# Refining an antibody Fv against a YbaB/EbfC family protein

The target is a nucleoid-associated protein of the YbaB/EbfC family, from Bacteria candidate phyla.

Target sequence: MFDKAKKMWQAQSTAKRVQKELRELEFEGVELGGKVRVVVNGEQKVQTIDIAEELLTPSEKESLERFLKQAITSAITKSQQAAAQKMKSVAGELGLNI

Starting VH and VL, each numbered sequentially: VH: EVQLVESGAEVKKPGSSVKVSCKASGDVSSSFAISWVRQAPGQGLEWMGGIITFLDIVNYAQKFQGRVTITADESTSTAYMELSSLRSEDTAVYYCARARLLQSGGTFLFNRLYVWGQGTTVTVSS VL: QSALTQPASVSGSLGQSVTISCTGSSSDIGDLNYVSWYQQHPGKAPNLMIYDTTRQSGVSNRFSGSKSGNTASLTISGLQAEDEADYYCSSPVGANKLVFGGGTKLTVL

The predicted pose of the binder on its target:
């Protein structure tokens, strides 16, 4: 017997568990062979930014801005993919197709 | 906030085993990554091994391979470290510490140990 | 041989600055991309101070981390008596493993 209220309560409890698990995971975006590196967690919150000192000059400003955006986007994409896969696995456990 | 509480001090004889527990409390995931780190009197920190519960991954430092067993019970948010065939040089404080995990190059790194237990003193003497 | 090399001790006077180095000395260590720093007072558990170059929440801005090449550095400015402690660096070593440096005893004169 499927009870909608019970399934929704289970979904909320499971979503909180998944959120806590995602906080433990981190994902990196790496550009310029490691000279630009960004780490975000599974909730897409930035944890660290590492920029090689040689990129900290006025002549490198536009290059730094471009590759920093690319590194951030890459890290966030990996985080979003992990969150989506985790939620898909959980939905299967609860009998929900999403 | 996360807290790690370890089991109490132990006095052991050579050749026996010890099992130390590490219980997490607070706003924490029941799935976790724990490292075990020991410190002999007057010595530095020594990584023994770690467990990533939600991937069923356990790794040990080569020095302890074959003598250490690290396990976890997600239902109680508790990790365990068992060290067998104890010797006097195993006298140390044993810490558990919770790690952030970085996915890099298709694997996971123990990025940092952000919360530590209070330590469990194990004394091995005849 | 330790994969991370730290000086055994450093000292400084109240109000001065000191720097503690952590150098990768083994092919097993690779890059020092994710070095962390821990402070340990006698009889206490270690405490995370810096990860990469970011201060852990609640850590004084007198503590800063930096890196160049295969060396990471912890700098403590405006030395205070309570800074007297042991300091350890750590780095991941391949998949699912971690290594500590040998530790540095800081004495405040």
């Amino acid at each position: 017997m499927f009870d909608k209220a019970k399934k929704m309560w289970q979904a909320q409890s499971t979503a909180k568990r998944v959120q806590k698990e995602l906080r433990e995971l981190e994902f990196e975006g790496v550009e310029l062979g490691g000279k630009v590196r960004v780490v975000v967690n599974g909730e897409q919150k930035v944890q660290t930014i590492d920029i090689a000192e040689e990129l900290l000059t006025p002549s490198e400003k536009e290059s730094l801005e471009r590759f920093l955006k690319q590194a951030i986007t890459s890290a966030i994409t990996k985080s979003q993919q992990a969150a989506a896969q985790k939620m898909k696995s959980v939905a299967g456990e609860l009998g929900l197709n999403i | 906030e996360v807290q790690l509480v370890e089991s109490g001090a132990e006095v052991k004889k050579p050749g026996s085993s010890v099992k130390v527990s590490c219980k997490a409390s607070g706003d924490v995931s029941s799935s976790f990554a724990i490292s075990w780190v020991r410190q002999a009197p007057g010595q530095g920190l020594e990584w023994m091994g770690g467990i990533i519960t939600f991937l069923d991954i356990v790794n040990y430092a080569q020095k302890f391979q074959g003598r250490v067993t690290i396990t976890a019970d997600e239902s109680t948010s508790t990790a365990y470290m068992e060290l067998s065939s104890l010797r006097s040089e195993d006298t140390a404080v044993y810490y558990c510490a919770r790690a952030r995990l970085l996915q890099s190059g298709g694997t996971f790194l123990f990025n940092r140990l952000y919360v530590w237990g209070q330590g469990t003193t194990v004394t091995v003497s005849s | 041989q330790s994969a991370l090399t730290q000086p055994a001790s450093v000292s400084g006077s109240l109000g001065q600055s000191v720097t503690i180095s952590c150098t990768g000395s083994s092919s097993d260590i690779g890059d020092l991309n994710y070095v962390s720093w821990y402070q340990q007072h006698p009889g206490k558990a270690p405490n995370l101070m810096i990860y990469d170059t970011t201060r852990q929440s609640g850590v004084s801005n007198r503590f800063s981390g930096s890196k160049s090449g295969n060396t990471a550095s912890l700098t403590i400015s405006g030395l205070q008596a309570e800074d007297e402690a042991d300091y350890y660096c750590s780095s991941p070593v391949g998949a699912n493993k971690l290594v500590f440096g040998g530790g540095t005893k800081l004495t405040v004169l």

Nothing here is measured: all structures and changes in binding are computed predictions.

## CDR-H3 and the neighboring loops

What happens when VH Leu102Ile is combined with VH Arg112Glu? In CDR-H3, the leucine rests against target Glu26, Phe27, Glu28 and Val39, while the arginine forms a salt bridge with target Glu26 and a hydrogen bond with Gln47.

Computed binding drops sharply, and the starting design remains the reference, the best design so far. The variant has no reliable placement on the target. Charge repulsion from target Glu26 is a plausible cause, though isoleucine's different branching may also matter.

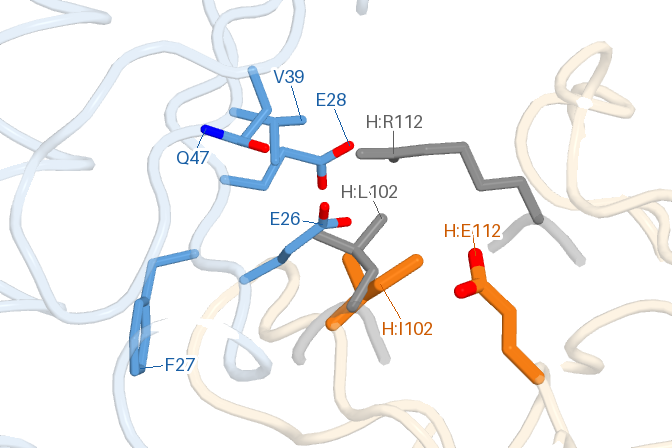
VH Leu102Ile and Arg112Glu with target Glu26, Phe27, Glu28, Val39 and Gln47; old side chains are gray, new ones orange and target residues blue. Throughout, dashed lines are the polar contacts of just the one model drawn; the text goes by what most predictions agree on, which may be fewer bonds.

How do VL Asn33Asp and VL Asp52His fare together? The asparagine, in CDR-L1, lies against target Arg37, and the aspartate, in CDR-L2, sits near the like charge of target Asp50.

The prediction is about level, so the reference stays. VL Asp33 adds a salt bridge to target Arg37, and VL His52 makes no lasting contact. The charges look better matched, but the cost of drawing charged groups out of water may cancel the benefit.

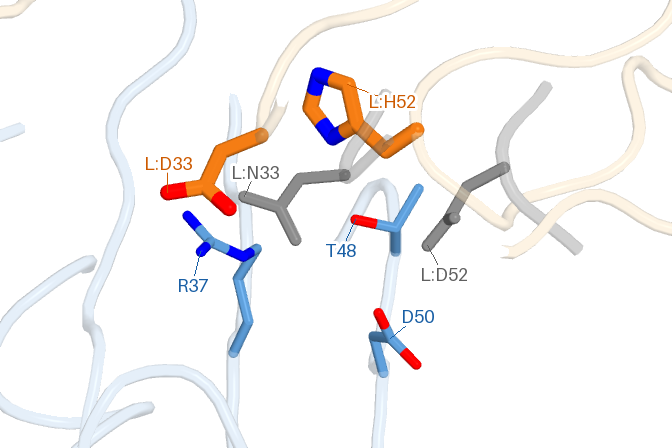
VL Asn33Asp and Asp52His near target Arg37, Thr48 and Asp50.

What follows from VH Phe54Leu with VL Tyr34Thr? The CDR-H2 phenylalanine touches target Leu25. The CDR-L1 tyrosine hydrogen-bonds to target Glu28 and lies over Arg37 and Val39.

This pair comes out behind in the prediction and is dropped. Its bound arrangement is uncertain. Both new side chains are smaller and may cover less of the target, but the trial cannot separate their effects.

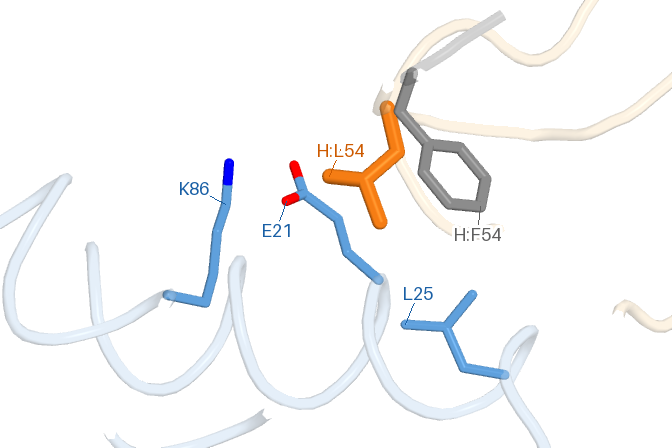
VH Phe54Leu with target Glu21, Leu25 and Lys86.

What do the new charges of VH Ser29Lys and VH Thr107Glu do? The CDR-H1 serine sits against Glu21 and Glu24 on a target helix, while the CDR-H3 threonine has no consistent target contact.

Computed binding goes up, and both substitutions enter the reference. VH Lys29 only grazes target Arg17, and VH Glu107 finds no steady partner. Elsewhere, hydrogen bonds appear from VL Tyr34 to target Arg37 and from VL Asp52 to target Thr48. The Fv may settle differently, but contacts at the substituted sites do not explain the gain.

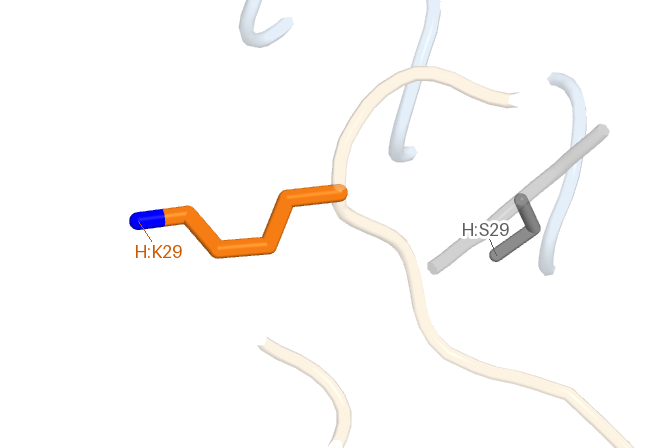
VH Ser29Lys, with the earlier binder superimposed on the new pose.

## Along the target's strands

What is the effect of VH Ser104Asp alone? This CDR-H3 serine hydrogen-bonds to target Glu28.

The variant falls far behind the reference in the prediction, and no dependable complex emerges. Aspartate replaces a hydrogen-bond donor with a negative charge, which probably repels the target glutamate.

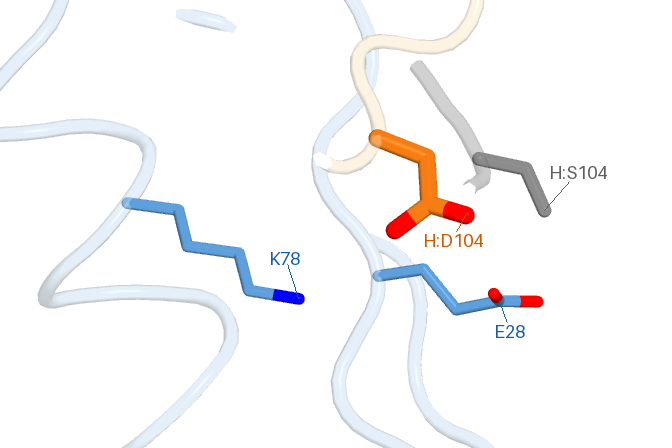
VH Ser104Asp with target Glu28 and Lys78.

How does the interface respond to VH Gln103His plus VL Tyr34Trp? The glutamine pairs its backbone with that of target Glu26 and touches Phe27. The tyrosine hydrogen-bonds to target Glu28 and Arg37 and covers Arg37 and Val39.

Computed binding goes down steeply, and neither is kept. VH His103 preserves the glutamine's contacts, and VL Trp34 keeps the bond to target Glu28 but not the one to Arg37. VH Asn111 loses its bond to target Glu26, while VL Tyr51 and Asp52 lose interactions with target Thr48. The bulkier tryptophan may displace its neighbors, although the histidine could contribute.

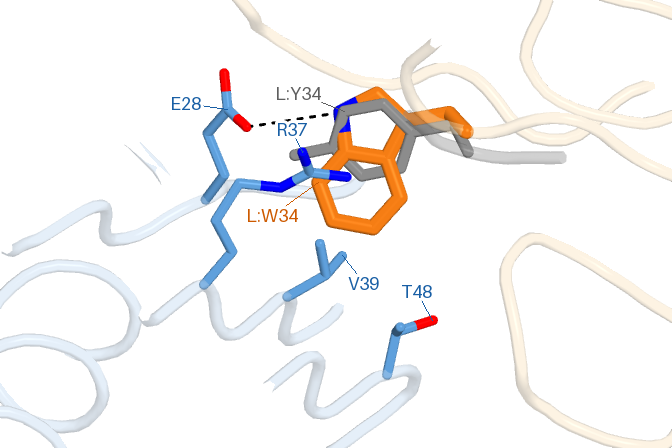
VL Tyr34Trp among target Glu28, Arg37, Val39 and Thr48.

What if CDR-H3 takes two asparagines, VH Leu101Asn and VH Ser104Asn? The leucine makes backbone-to-backbone hydrogen bonds with target Glu24 and Glu26 and leans on Leu25. The serine bonds to target Glu28.

The prediction puts this variant far behind, leaving the reference unchanged. Its contacts cannot be read with confidence. A polar amide is probably a poor partner for target Leu25, and asparagine may also miss the serine's bonding geometry.

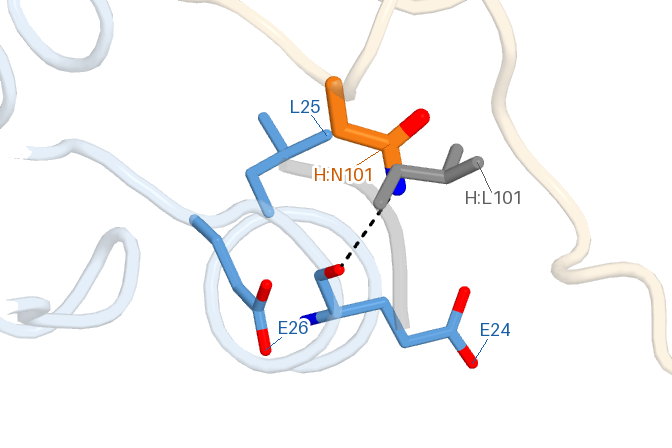
VH Leu101Asn beside target Glu24, Leu25 and Glu26.

What about two histidines, VH Leu102His and VH Arg112His? The leucine now touches target Glu26, Phe27 and Val39, and the arginine still engages target Glu26 and Gln47.

A large fall in computed binding rules out the pair, and no trustworthy pose is found. Histidine is more polar than leucine and, unlike arginine, mostly neutral, so the packing, the salt bridge or both may suffer.

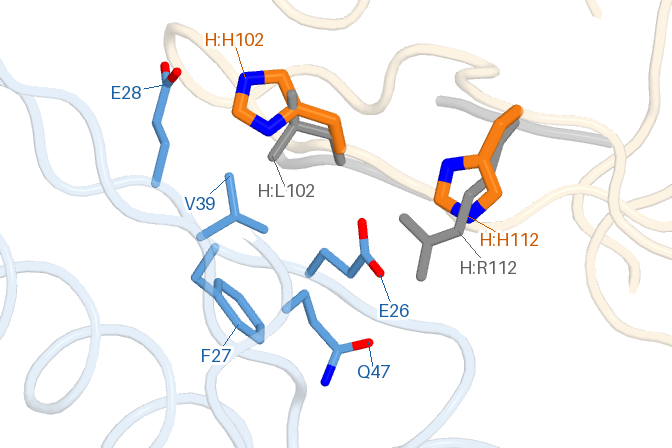
VH Leu102His and Arg112His, overlaid on the earlier design's pose, with target Glu26, Phe27, Glu28, Val39 and Gln47.

Where does VH Leu102Gln with VL Tyr51Leu lead? The leucine contacts target Glu26, Phe27 and Val39, and the tyrosine, a framework residue, rests on target Thr48.

Computed binding goes far down, so the reference holds. The variant's position on the target is unresolved. Glutamine may be too polar beside target Val39, but removing the tyrosine ring could also be costly.

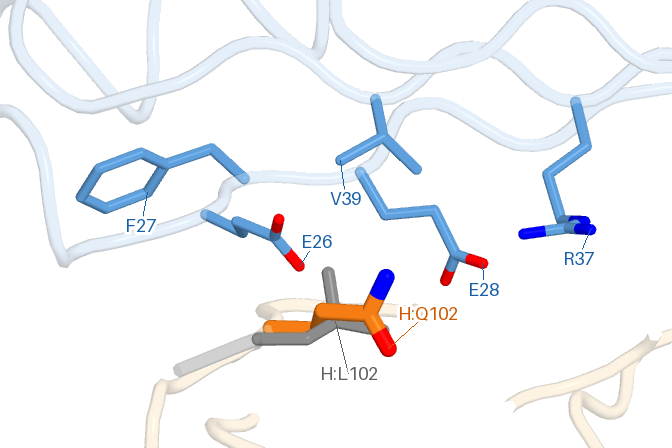
VH Leu102Gln with target Glu26, Phe27, Glu28, Arg37 and Val39.

## Where the target's helix meets its strand

What does VH Arg100Tyr do by itself? This CDR-H3 arginine forms a salt bridge with target Glu24 and lies against Glu26.

The variant comes out ahead in the prediction and becomes the reference. VH Tyr100 lies against both glutamates, VH Tyr114 gains packing with target Glu24, and VH Ser30 meets target Glu21, although VH Arg98 now sits near the like charge of target Lys20. The lost salt bridge may be dispensable because VH Arg98 also pairs with target Glu24, making a broad ring more useful here.

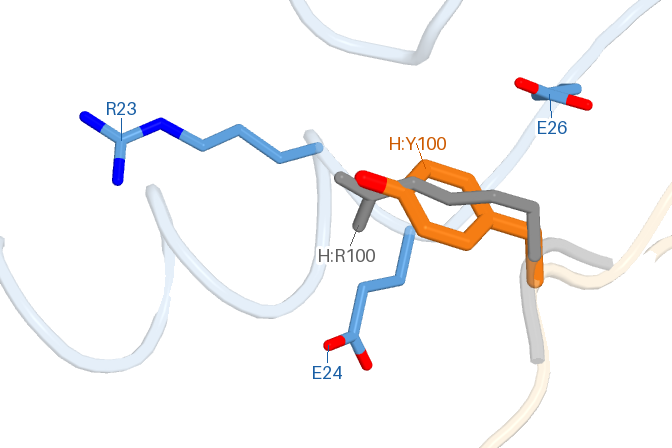
VH Arg100Tyr next to target Arg23, Glu24 and Glu26.

What changes when VH Tyr114Phe removes a hydroxyl? The tyrosine, at the end of CDR-H3, both touches and hydrogen-bonds to target Glu24.

Computed binding is essentially unchanged, and the reference keeps its tyrosine. VH Phe114 retains the packing without the hydrogen bond, which suggests that this bond adds little.

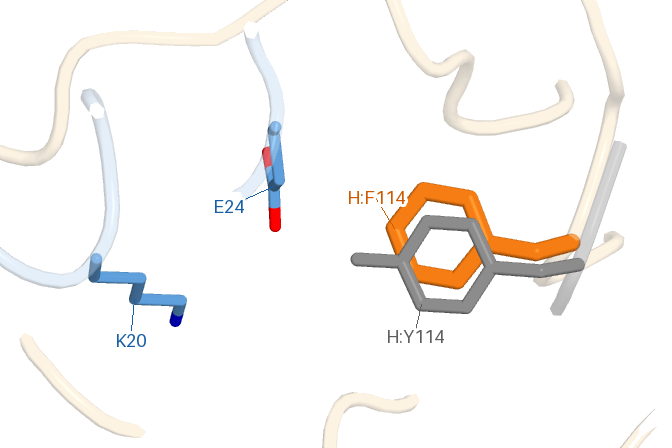
VH Tyr114Phe with target Lys20 and Glu24.

How does a design with VH Leu102Asn and VL Tyr34Gly compare? The leucine meets target Glu26, Phe27 and Val39, while the tyrosine spans target Glu28, Arg37 and Val39.

It lands far behind in the prediction, without a well-defined binding mode, and is set aside. Glycine removes a whole side chain and asparagine is polar, so together they probably strip away the nonpolar cover around target Val39.

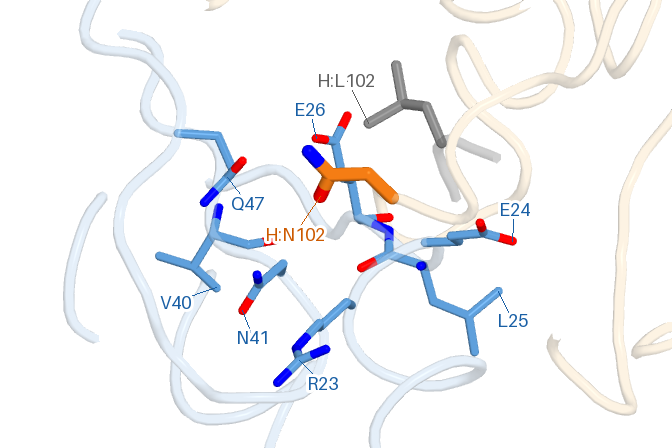
VH Leu102Asn, overlaid on the earlier design's pose, with target Arg23 to Glu26, Val40, Asn41 and Gln47.

What comes of two phenylalanines, VH Leu101Phe and VL Tyr34Phe? The leucine touches target Leu25 and bonds to the backbone on either side of it. The tyrosine bonds to target Glu28 and Arg37 and reaches Val39.

Computed binding declines heavily, and the reference stands. VH Phe101 keeps the leucine's contacts, while VL Phe34 stays against the target but loses its hydrogen bonds. VH Leu102 leaves target Phe27, and VH Gln103 gains a backbone bond to target Glu28. The missing hydroxyl, crowding from the new VH ring, or both could account for the loss.

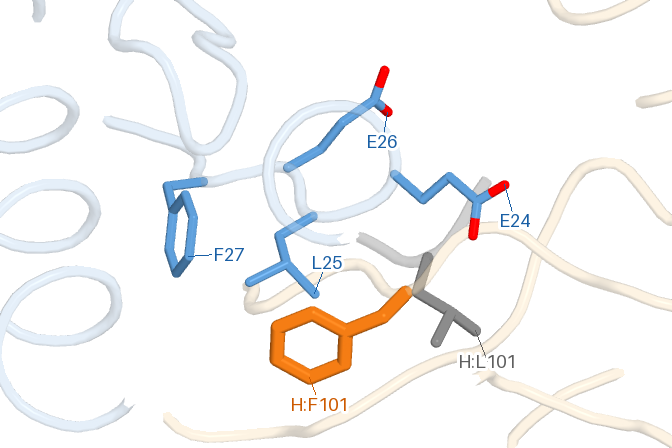
VH Leu101Phe alongside target Glu24, Leu25, Glu26 and Phe27.

## Along the target's helix

What do VH Val28Thr and VH Ser31Ile do in CDR-H1? The valine only brushes target Lys16, Arg17 and Lys20. The serine touches and hydrogen-bonds to target Glu21.

Computed binding rises, and both substitutions join the reference. VH Thr28 settles against those basic residues, whereas VH Ile31 has no stable target contact. Target Glu21 instead bonds to VH Ser30 and touches VH Phe32. VH Val2 reaches target Lys20, though VH Leu102 loses target Phe27. The loop seems to fit the helix better, but neither substitution can be credited alone.

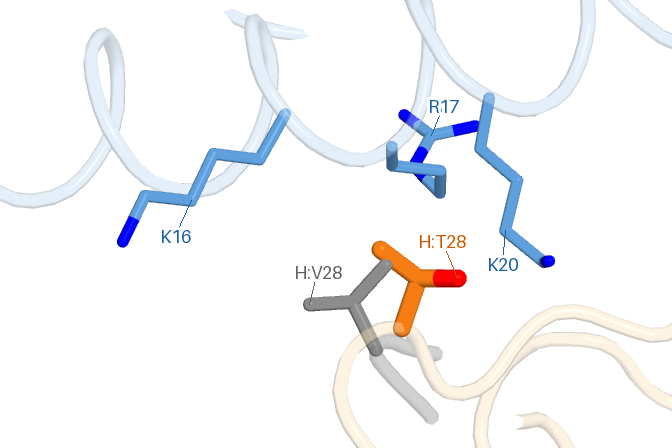
VH Val28Thr with target Lys16, Arg17 and Lys20.

How do VH Phe108Leu and VH Tyr114Gly play out in CDR-H3? The phenylalanine covers target Leu25 and Phe27. The tyrosine bonds to target Lys20 and Glu24 and rests on the latter.

The pair trails far behind in the prediction and is not adopted. Neither new residue holds a target contact, and VH Tyr100 loses target Glu26, although VH Leu102 regains target Phe27 and Val39. Since removing only the hydroxyl of VH Tyr114 has little effect in an earlier trial, losing one or both rings is the likelier cause.

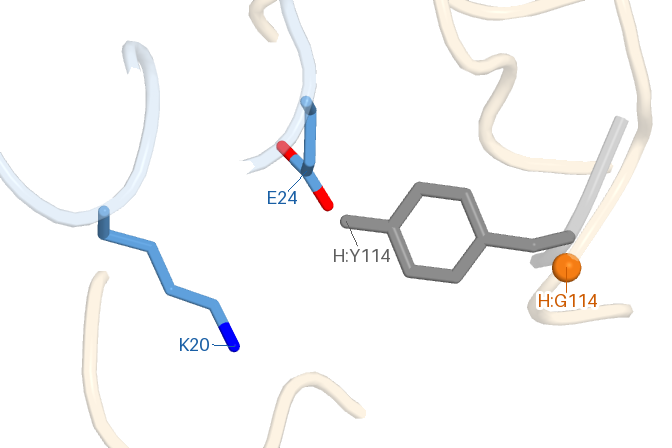
VH Tyr114Gly near target Lys20 and Glu24.

What happens with VH Phe32Lys alone? This CDR-H1 ring lies across target Glu21, Glu24 and Leu25.

Computed binding goes down, so the phenylalanine stays. VH Lys32 touches both glutamates and forms a salt bridge with target Glu24, but neither it nor VH Phe108 now contacts target Leu25. VH Val2 and Thr28 also lose some packing against the helix. The new charge pair apparently cannot repay the lost nonpolar contact.

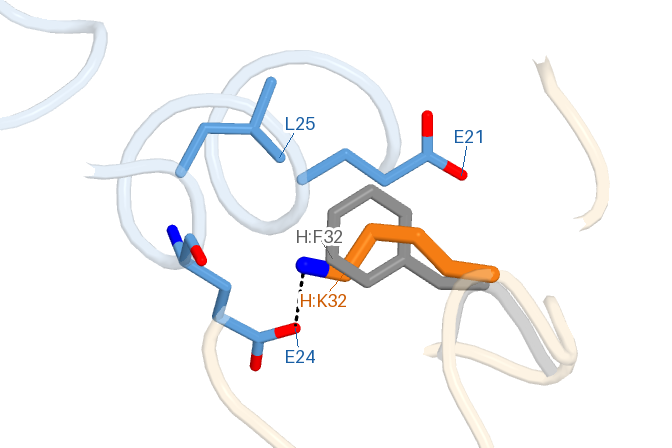
VH Phe32Lys with target Glu21, Glu24 and Leu25.

## The interface as a whole

The best design carries VH Val28Thr, Ser29Lys, Ser31Ile, Arg100Tyr and Thr107Glu, with VL unchanged. It comes out far ahead of the start in the prediction, with a confidently modelled interface.

Final sequences: VH: EVQLVESGAEVKKPGSSVKVSCKASGDTKSIFAISWVRQAPGQGLEWMGGIITFLDIVNYAQKFQGRVTITADESTSTAYMELSSLRSEDTAVYYCARAYLLQSGGEFLFNRLYVWGQGTTVTVSS VL: QSALTQPASVSGSLGQSVTISCTGSSSDIGDLNYVSWYQQHPGKAPNLMIYDTTRQSGVSNRFSGSKSGNTASLTISGLQAEDEADYYCSSPVGANKLVFGGGTKLTVL

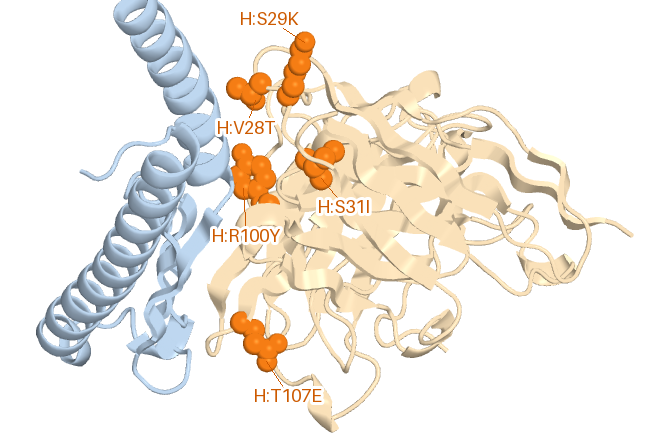
The final complex, with the target pale blue, the binder pale orange and side chains that differ from the start as orange spheres.

What does this target want from a binder? The predictions favor a CDR-H3 that pairs with the target's backbone at Glu24 and Glu26, here through VH Leu101 and Gln103. Around it, they favor leucines at VH 101 and 102, a small hydrogen-bond donor at VH 104 for target Glu28, and arginine at VH 112 for target Glu26. Of these, only VH 104 is tested alone.

They also favor aromatic cover, even over charged residues: VH Phe32, Phe54 and Phe108 around target Leu25, VH Tyr100 and a ring at VH 114 against target Glu24, and VL Tyr34 bonding to target Glu28 and Arg37. The evidence is most direct at VH 32 and 100. Along the helix, VH Thr28 and Ile31 are favored as a pair.

The predictions argue against placing acidic side chains beside target Glu26 or Glu28, making the central leucines polar, or shrinking the rings. They also argue against trading packing for a salt bridge: at both VH 32 and VH 100, a ring gives better computed binding than a positive charge paired with target Glu24.